# Editing a minibinder against an aspartyl protease

The target is an aspartyl protease from Oscillatoriophycideae: MIQGEFNNRGELFFEVGLISADGEIVPVMAMLDTGFTGWLAIDNQDADSLGWRNYNYTRDMQTARGEAQFNLYEGKVVIEEEEFTVEVLGGNELVNIILGVLWLRTKRLVVDFPMGVLTLG

The starting minibinder: EKVLLSAENGKHFLIVGKEKYRIHIKEKRPALLFFKYDGEQVALYVEPVEINGKKYRDIYFRPPNEKKRKFVLRIPAGKLKETHELKIN

In silico complex, binder last:
Amino acid sequence: MIQGEFNNRGELFFEVGLISADGEIVPVMAMLDTGFTGWLAIDNQDADSLGWRNYNYTRDMQTARGEAQFNLYEGKVVIEEEEFTVEVLGGNELVNIILGVLWLRTKRLVVDFPMGVLTLG
Amino acid sequence: EKVLLSAENGKHFLIVGKEKYRIHIKEKRPALLFFKYDGEQVALYVEPVEINGKKYRDIYFRPPNEKKRKFVLRIPAGKLKETHELKIN
């Protein structure tokens, strides 16, 4: 179980590790977005810098602003000392690194604004 | 607050005020680091570059809410052992 942070807009942030192709763990604050029906979304420049395998394939996804095109990568994420190899969507207009709803298949999300509680695990 | 790229015993660090972040500067691939600056998460990139047989590292940063990386500084590879101030405003 990890503790998260609310920002001033009420968005949900958790610290996770991104594992580069060289095995370096890169810590990052990532936003949990249950409206994203995947594992991880990240800027293409960051995925490329991490050396993650680019499948040279794109996927169109519906967003609140319409259809957007994403590149597919294979990436590695660390949560609570456990490694996960996941499909990663790379975009050019992403403000945040995004954790999607698929994490919630095995991890409990607790969001309690009045009590100031935010956990994942 | 000042942002410094420093070297200690062959290891490199980004120093931001009172915070110190380890960065693994690479010969063949970019290094990526996320750090806090003025309460915001910022990405720093250290990219290897070779020009006319001479090796450099190009430093970029990408602020939150911006699509493009901003160039900061080119450092000759032999000068990476020195401390460099990074202007990231």
């Amino acid at each position: 179980m990890i503790q998260g942070e609310f920002n001033n807009r009420g968005e949900l942030f958790f610290e996770v590790g991104l594992i580069s192709a060289d095995g370096e763990i890169v810590p990052v604050m990532a936003m949990l977005d249950t409206g994203f029906t995947g594992w991880l979304a990240i800027d293409n420049q960051d995925a490329d810098s991490l050396g993650w395998r680019n499948y040279n394939y794109t996927r169109d996804m519906q967003t609140a602003r319409g259809e957007a095109q994403f590149n597919l990568y294979e990436g590695k994420v660390v949560i609570e000392e456990e490694e996960f190899t996941v499909e990663v969507l790379g975009g050019n207009e992403l403000v945040n690194i995004i954790l999607g709803v698929l994490w919630l298949r095995t991890k409990r999300l607790v969001v309690d604004f009045p009590m100031g509680v935010l956990t994942l695990g | 607050e000042k942002v410094l790229l420093s070297a200690e015993n062959g290891k490199h660090f980004l120093i931001v005020g009172k915070e110190k972040y380890r960065i693994h500067i690479k010969e063949k691939r970019p290094a990526l680091l996320f750090f806090k600056y003025d309460g915001e998460q910022v990405a720093l990139y250290v990219e290897p570059v070779e020009i006319n047989g001479k090796k450099y590292r190009d430093i970029y940063f990408r602020p939150p809410n911006e699509k493009k990386r901003k160039f900061v500084l080119r450092i000759p590879a032999g000068k990476l052992k020195e401390t460099h101030e990074l202007k990231i405003n």

All structures and binding effects described here are computed predictions, not laboratory measurements.

## The loops and the neighboring strands

The first mutant is H24->F + P30->K + E47->D. Binder H24 hydrogen-bonds to target E24, P30 rests against target S49, and E47 makes no lasting contact. The mutant is predicted to bind better than the start and becomes the best design so far. F24 still leans on target E24 without the hydrogen bond, while K30 keeps the S49 contact and adds a salt bridge to target D48. That charge pair may explain the gain, though it is not tested alone.

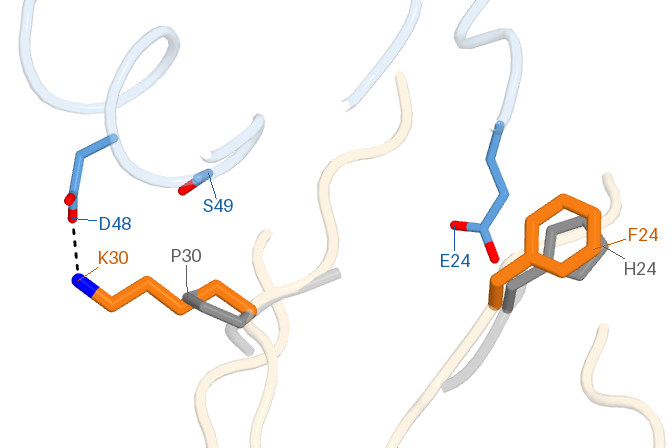
P30->K and H24->F near target E24, D48 and S49, with old side chains gray, new ones orange and target residues blue. Throughout, dashed lines are the polar contacts of just the one model drawn; the discussion ignores those that don't recur across predictions.

Next comes L32->T + F34->D + Q41->L. Binder L32 touches target D46, S49 and L50, F34 sits on target V26, V28 and I97, and Q41 hydrogen-bonds to the backbone of target M29. The mutant is expected to fall far short of the best design so far. No reliable binding pose emerges, plausibly because aspartate puts a charge against a hydrophobic patch and leucine's side chain cannot hydrogen-bond.

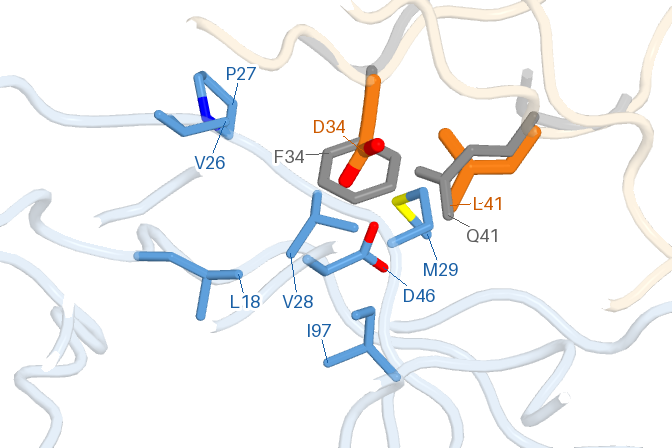
F34->D and Q41->L overlaid on the earlier pose, near target V26, V28, M29 and I97.

F24->K + K30->D + L32->I changes the residues facing target E24, D48 and L50, respectively. The predicted verdict is sharply reduced binding. K24 only grazes target D22 and E24, while I32 keeps leucine's partners. D30 hydrogen-bonds to target Q45 and S49 but loses the D48 salt bridge, making the charge reversal a likely contributor.

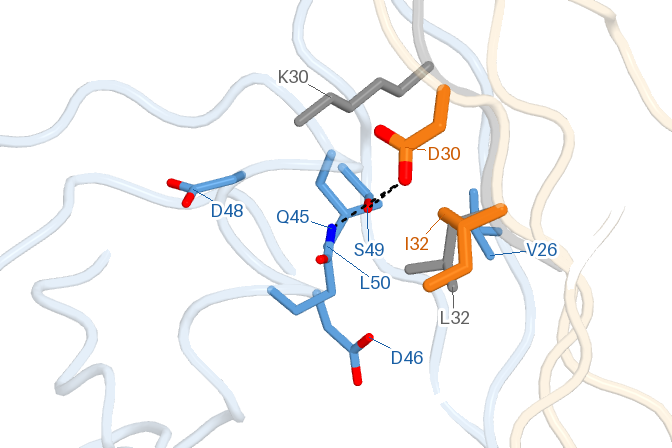
L32->I and K30->D near target Q45, D48, S49 and L50.

F34->H + Q41->V + N65->L alters the ring on the hydrophobic patch, the partner of target M29, and a loop residue that brushes target V95. In sum, the prediction is a large setback. The binder's placement becomes uncertain, perhaps because histidine is too polar for the patch and valine cannot replace glutamine's hydrogen bond.

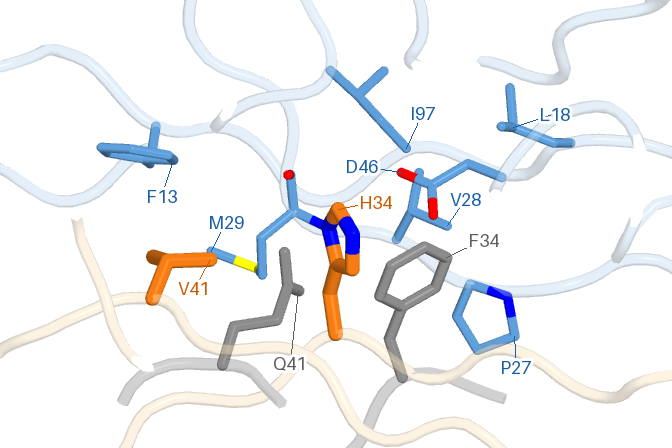
F34->H and Q41->V near target V28, M29 and I97.

## Along the binder's strands

Y37->L + F71->L replaces two aromatic strand residues, neither in steady contact with the target. According to the model, the pair increases binding, and both edits carry forward. The leucines make no steady contact either, so the contacts do not explain the gain.

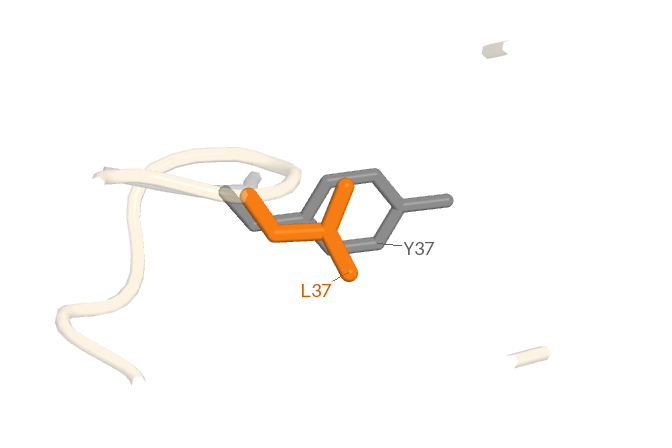
Y37->L, with no target residue close enough to be drawn.

In Q41->Y + Y45->H + R69->L, each old residue supplies a hydrogen bond: Q41 to target M29, Y45 to target D46, and R69 to target Q45. The modelled complex seems much more loosely bound. It has no dependable pose, possibly because these polar links are all disturbed together.

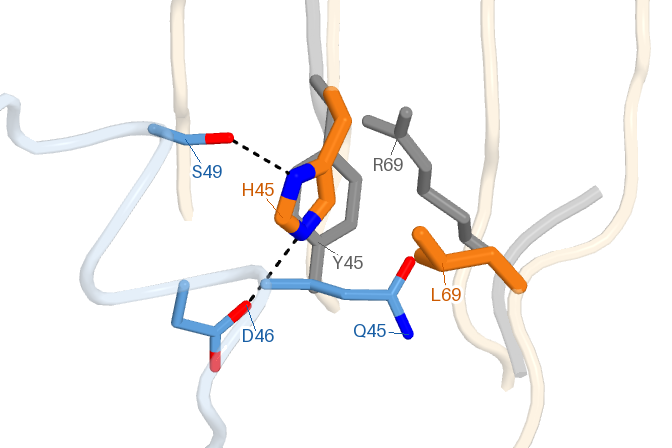
Y45->H and R69->L near target Q45, D46 and S49.

K26->F + L32->V + Y45->I replaces a lysine paired with target E24, a leucine against target D46 and L50, and the tyrosine bonded to D46. This mutant is predicted to perform far worse than the best design so far. The model cannot place it reliably, and nonpolar side chains are probably poor partners for these acidic residues.

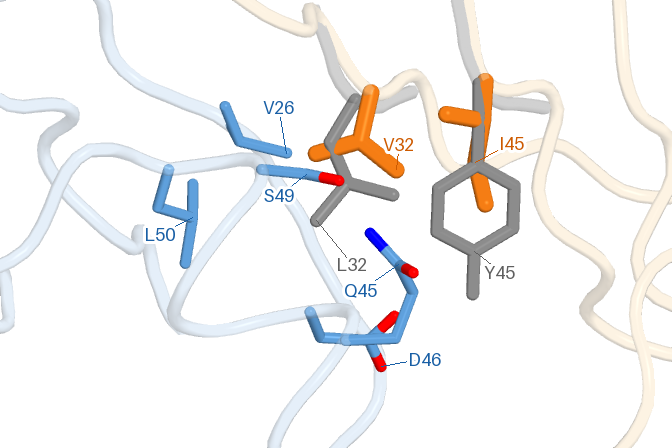
L32->V and Y45->I overlaid on the earlier pose, near target D46, S49 and L50.

L33->V + Y45->R + K67->R edits the same tyrosine, a leucine that skims target V26, and a loop lysine salt-bridged to target E93. Binding is expected to fall well below that of the best design so far. V33 has no lasting contact, and R67 touches E93 without the bridge. Binder R45 hydrogen-bonds to target Q45 instead of D46, suggesting that positive charge cannot substitute for tyrosine's fit.

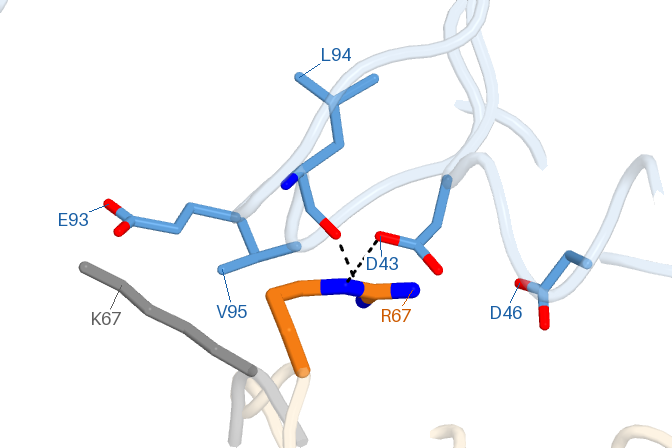
K67->R near target E93, L94 and V95.

K30->Y + F34->I + Q41->W changes the partners of target D48, the hydrophobic patch and M29. The computed verdict is greatly reduced binding. No clear pose remains. Tyrosine cannot form the salt bridge, isoleucine may cover the patch less well, and tryptophan may crowd the target's backbone.

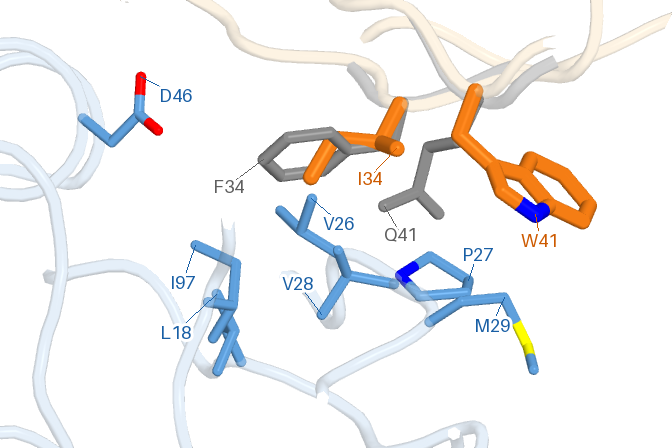
F34->I and Q41->W overlaid on the earlier pose, near target V26, V28, M29 and I97.

## Around the target's acidic helix

In L32->I + L33->A + P63->G, binder L32 lies against D46 and L50 of the target's helix, L33 skims target V26, and P63 sits in a loop without steady contact. The prediction amounts to an improvement, making this the best design so far. I32 touches target S49 as well as D46 and L50, A33 still skims V26, and G63 gains no partner. Elsewhere, binder R62 and K68 gain salt bridges to target D43 and E93, respectively. A more flexible loop might allow this, but no edit is isolated.

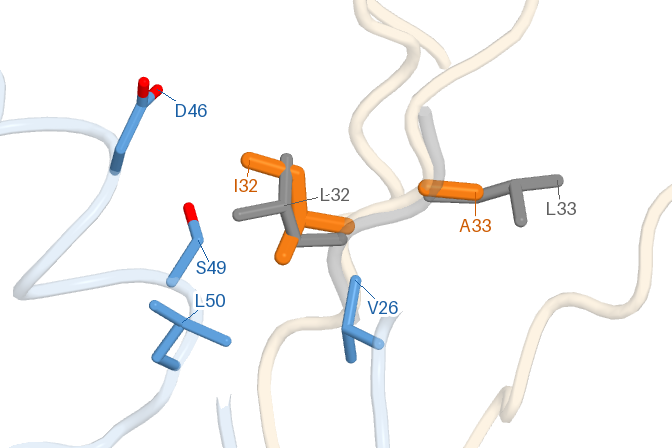
L32->I and L33->A near target V26, D46, S49 and L50.

R29->I + K30->N + R62->T replaces residues that form salt bridges: R29 with target D22, K30 with target D48, and R62 with target D43 and D46. According to the model, binding decreases steeply. There is no trustworthy pose, consistent with this acidic surface needing positive partners.

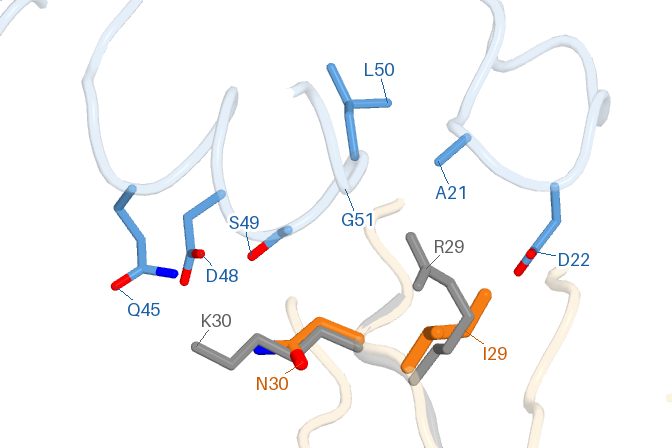
K30->N and R29->I overlaid on the earlier pose, near target D22, D48 and S49.

K30->E + I32->W + N65->Y changes two residues against the target's helix and the asparagine beside target V95. The predicted complex looks far more weakly held, and its geometry is uncertain. Glutamate probably repels target D48, and tryptophan may be too bulky against the helix.

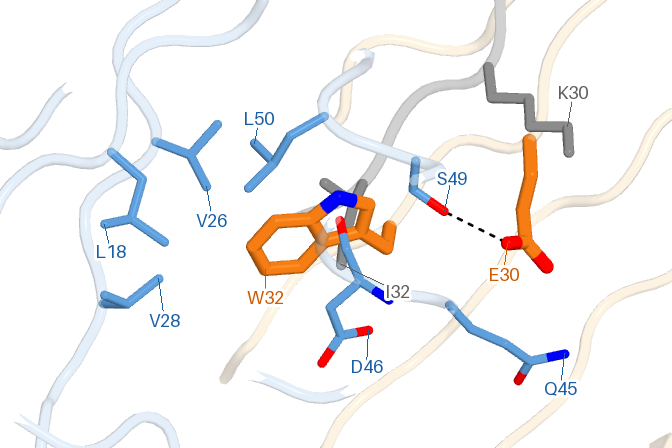
I32->W and K30->E near target D46, S49 and L50.

F24->H + I32->L restores two starting residues, at sites touching target E24 and the helix. The mutant is predicted to perform about on par with the best design so far, which stays in place. H24 regains its hydrogen bond to target E24, L32 keeps isoleucine's partners, and binder R62 loses its bridge to target D43. Unless these effects cancel, the earlier gains probably owed more to the accompanying edits than to F24 or I32.

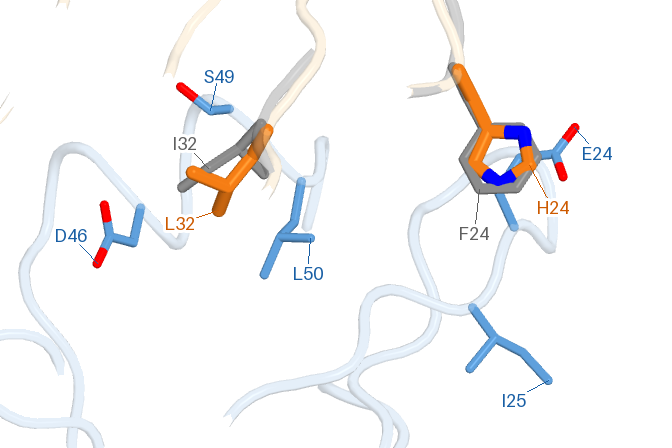
I32->L and F24->H near target E24, D46, S49 and L50.

## The hydrophobic patch and its polar surroundings

K26->Q + K30->Q + F34->W edits the lysines paired with target E24 and D48, plus the ring on the patch. This mutant is expected to trail the best design so far by a wide margin. It finds no convincing pose, which could reflect the lost charges, the larger ring or both.

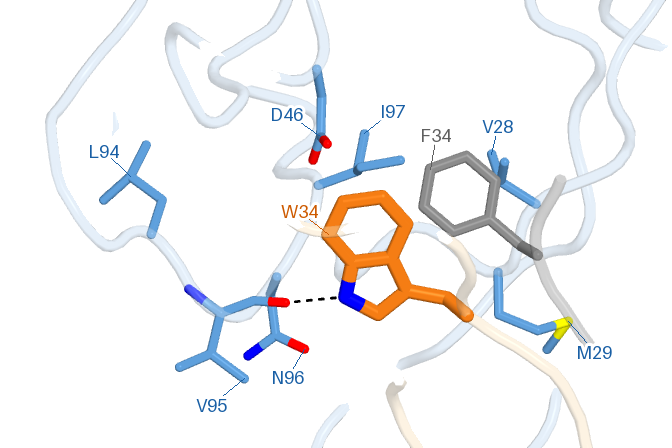
F34->W near target V28, M29 and I97.

In K36->S + N65->Q + R69->E, binder K36 and N65 lightly touch target E5 and V95, respectively, while R69 hydrogen-bonds to target Q45. The model's verdict is much weaker binding. S36 has no steady contact, Q65 still brushes V95, and E69 touches Q45 without the hydrogen bond. The bridge to target E93 shifts from binder K68 to K67. A negative charge beside the acidic helix is a plausible cause.

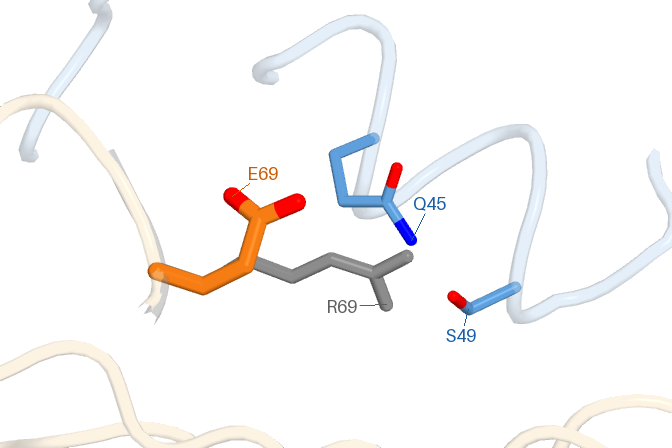
R69->E near target Q45 and S49.

F24->K + I32->K + Q41->I changes residues lying against target E24, the helix and M29. Overall, it is a major predicted setback, with no well-defined pose. Burying lysine beside target L50 may be costly despite the nearby acids, and isoleucine cannot make glutamine's hydrogen bond.

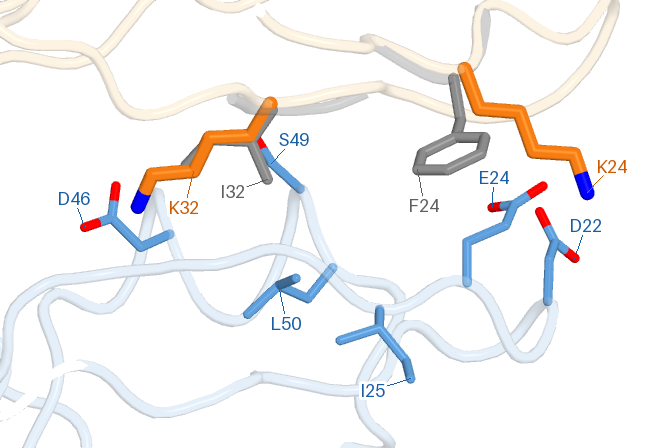
I32->K and F24->K overlaid on the earlier pose, near target E24, D46 and L50.

## Facing target D43 and D46

K36->R + Y45->R + R62->V alters the light contact with target E5, the hydrogen bond to target D46, and the salt bridges to target D43 and D46. The model indicates a large decrease in binding. It cannot settle on a placement, perhaps because D46 loses both polar partners.

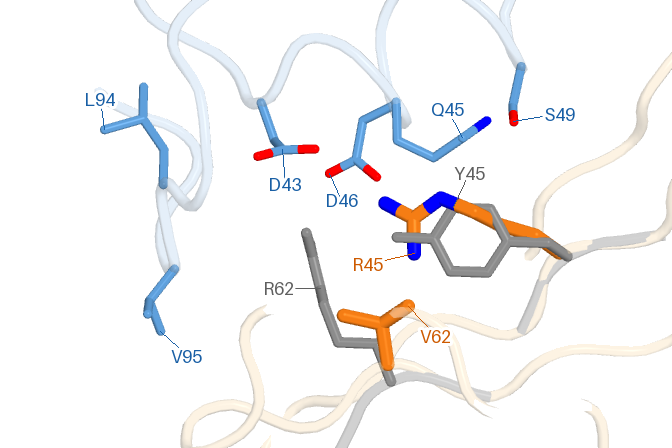
Y45->R and R62->V overlaid on the earlier pose, near target D43, Q45 and D46.

In R29->K + Y45->R + H84->L, binder R29 pairs with target D22, Y45 rests on target Q45 and D46, and H84 has no steady contact. The modelled complex seems far less tightly bound. K29 preserves the salt bridge and L84 gains no contact, but R45 again bonds to target Q45 and misses D46. Losing tyrosine is the likeliest cause, although that edit is never tried alone.

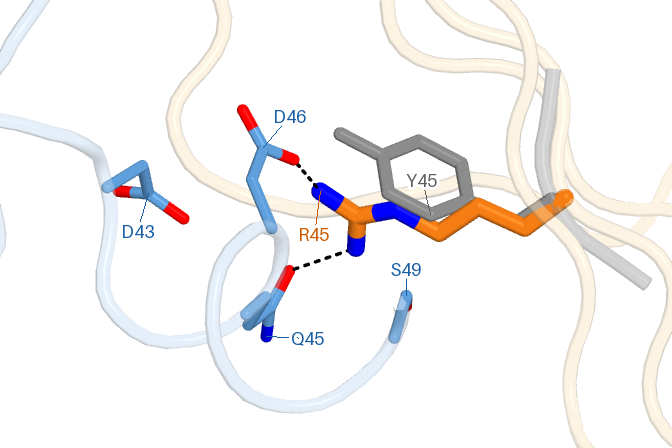
Y45->R near target D43, Q45, D46 and S49.

## The whole interface

The overall best design carries H24->F + P30->K + L32->I + L33->A + Y37->L + E47->D + P63->G + F71->L and is predicted to bind far better than the start, with a confidently modelled interface.

Its sequence: EKVLLSAENGKHFLIVGKEKYRIFIKEKRKAIAFFKLDGEQVALYVDPVEINGKKYRDIYFRGPNEKKRKLVLRIPAGKLKETHELKIN

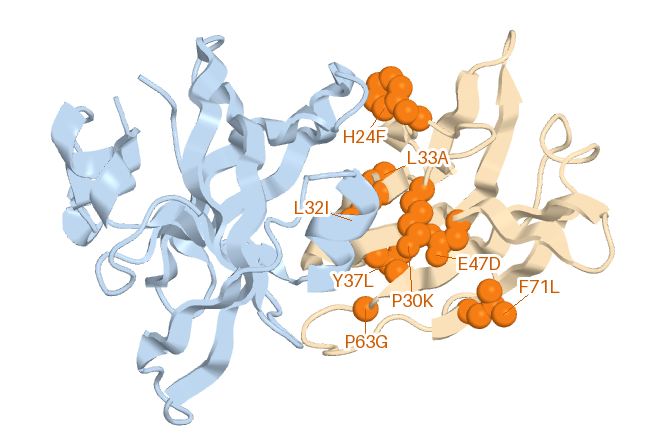
The final complex, with the target pale blue, the binder pale orange and side chains that differ from the start as orange spheres.

The predictions favor a snug hydrophobic center: phenylalanine at binder position 34 on target V26, V28 and I97, and leucine or isoleucine at 32 against the helix. Around it, they favor hydrogen bonds from binder Q41 to the target's M29 backbone, Y45 to target D46, and R69 to target Q45. Positive side chains complete the interface, with binder K26 meeting target E24, R29 meeting D22, K30 meeting D48, R62 meeting D43 and D46, and K68 meeting E93. Binder position 24 appears to accept histidine or phenylalanine.

Because the edits come in groups, individual preferences remain inferences. Taken together, the predictions argue against acidic residues at binder positions 30 and 69, polar or bulky ones at 32, removing the salt-bridging charges, and replacing F34, Q41 or Y45.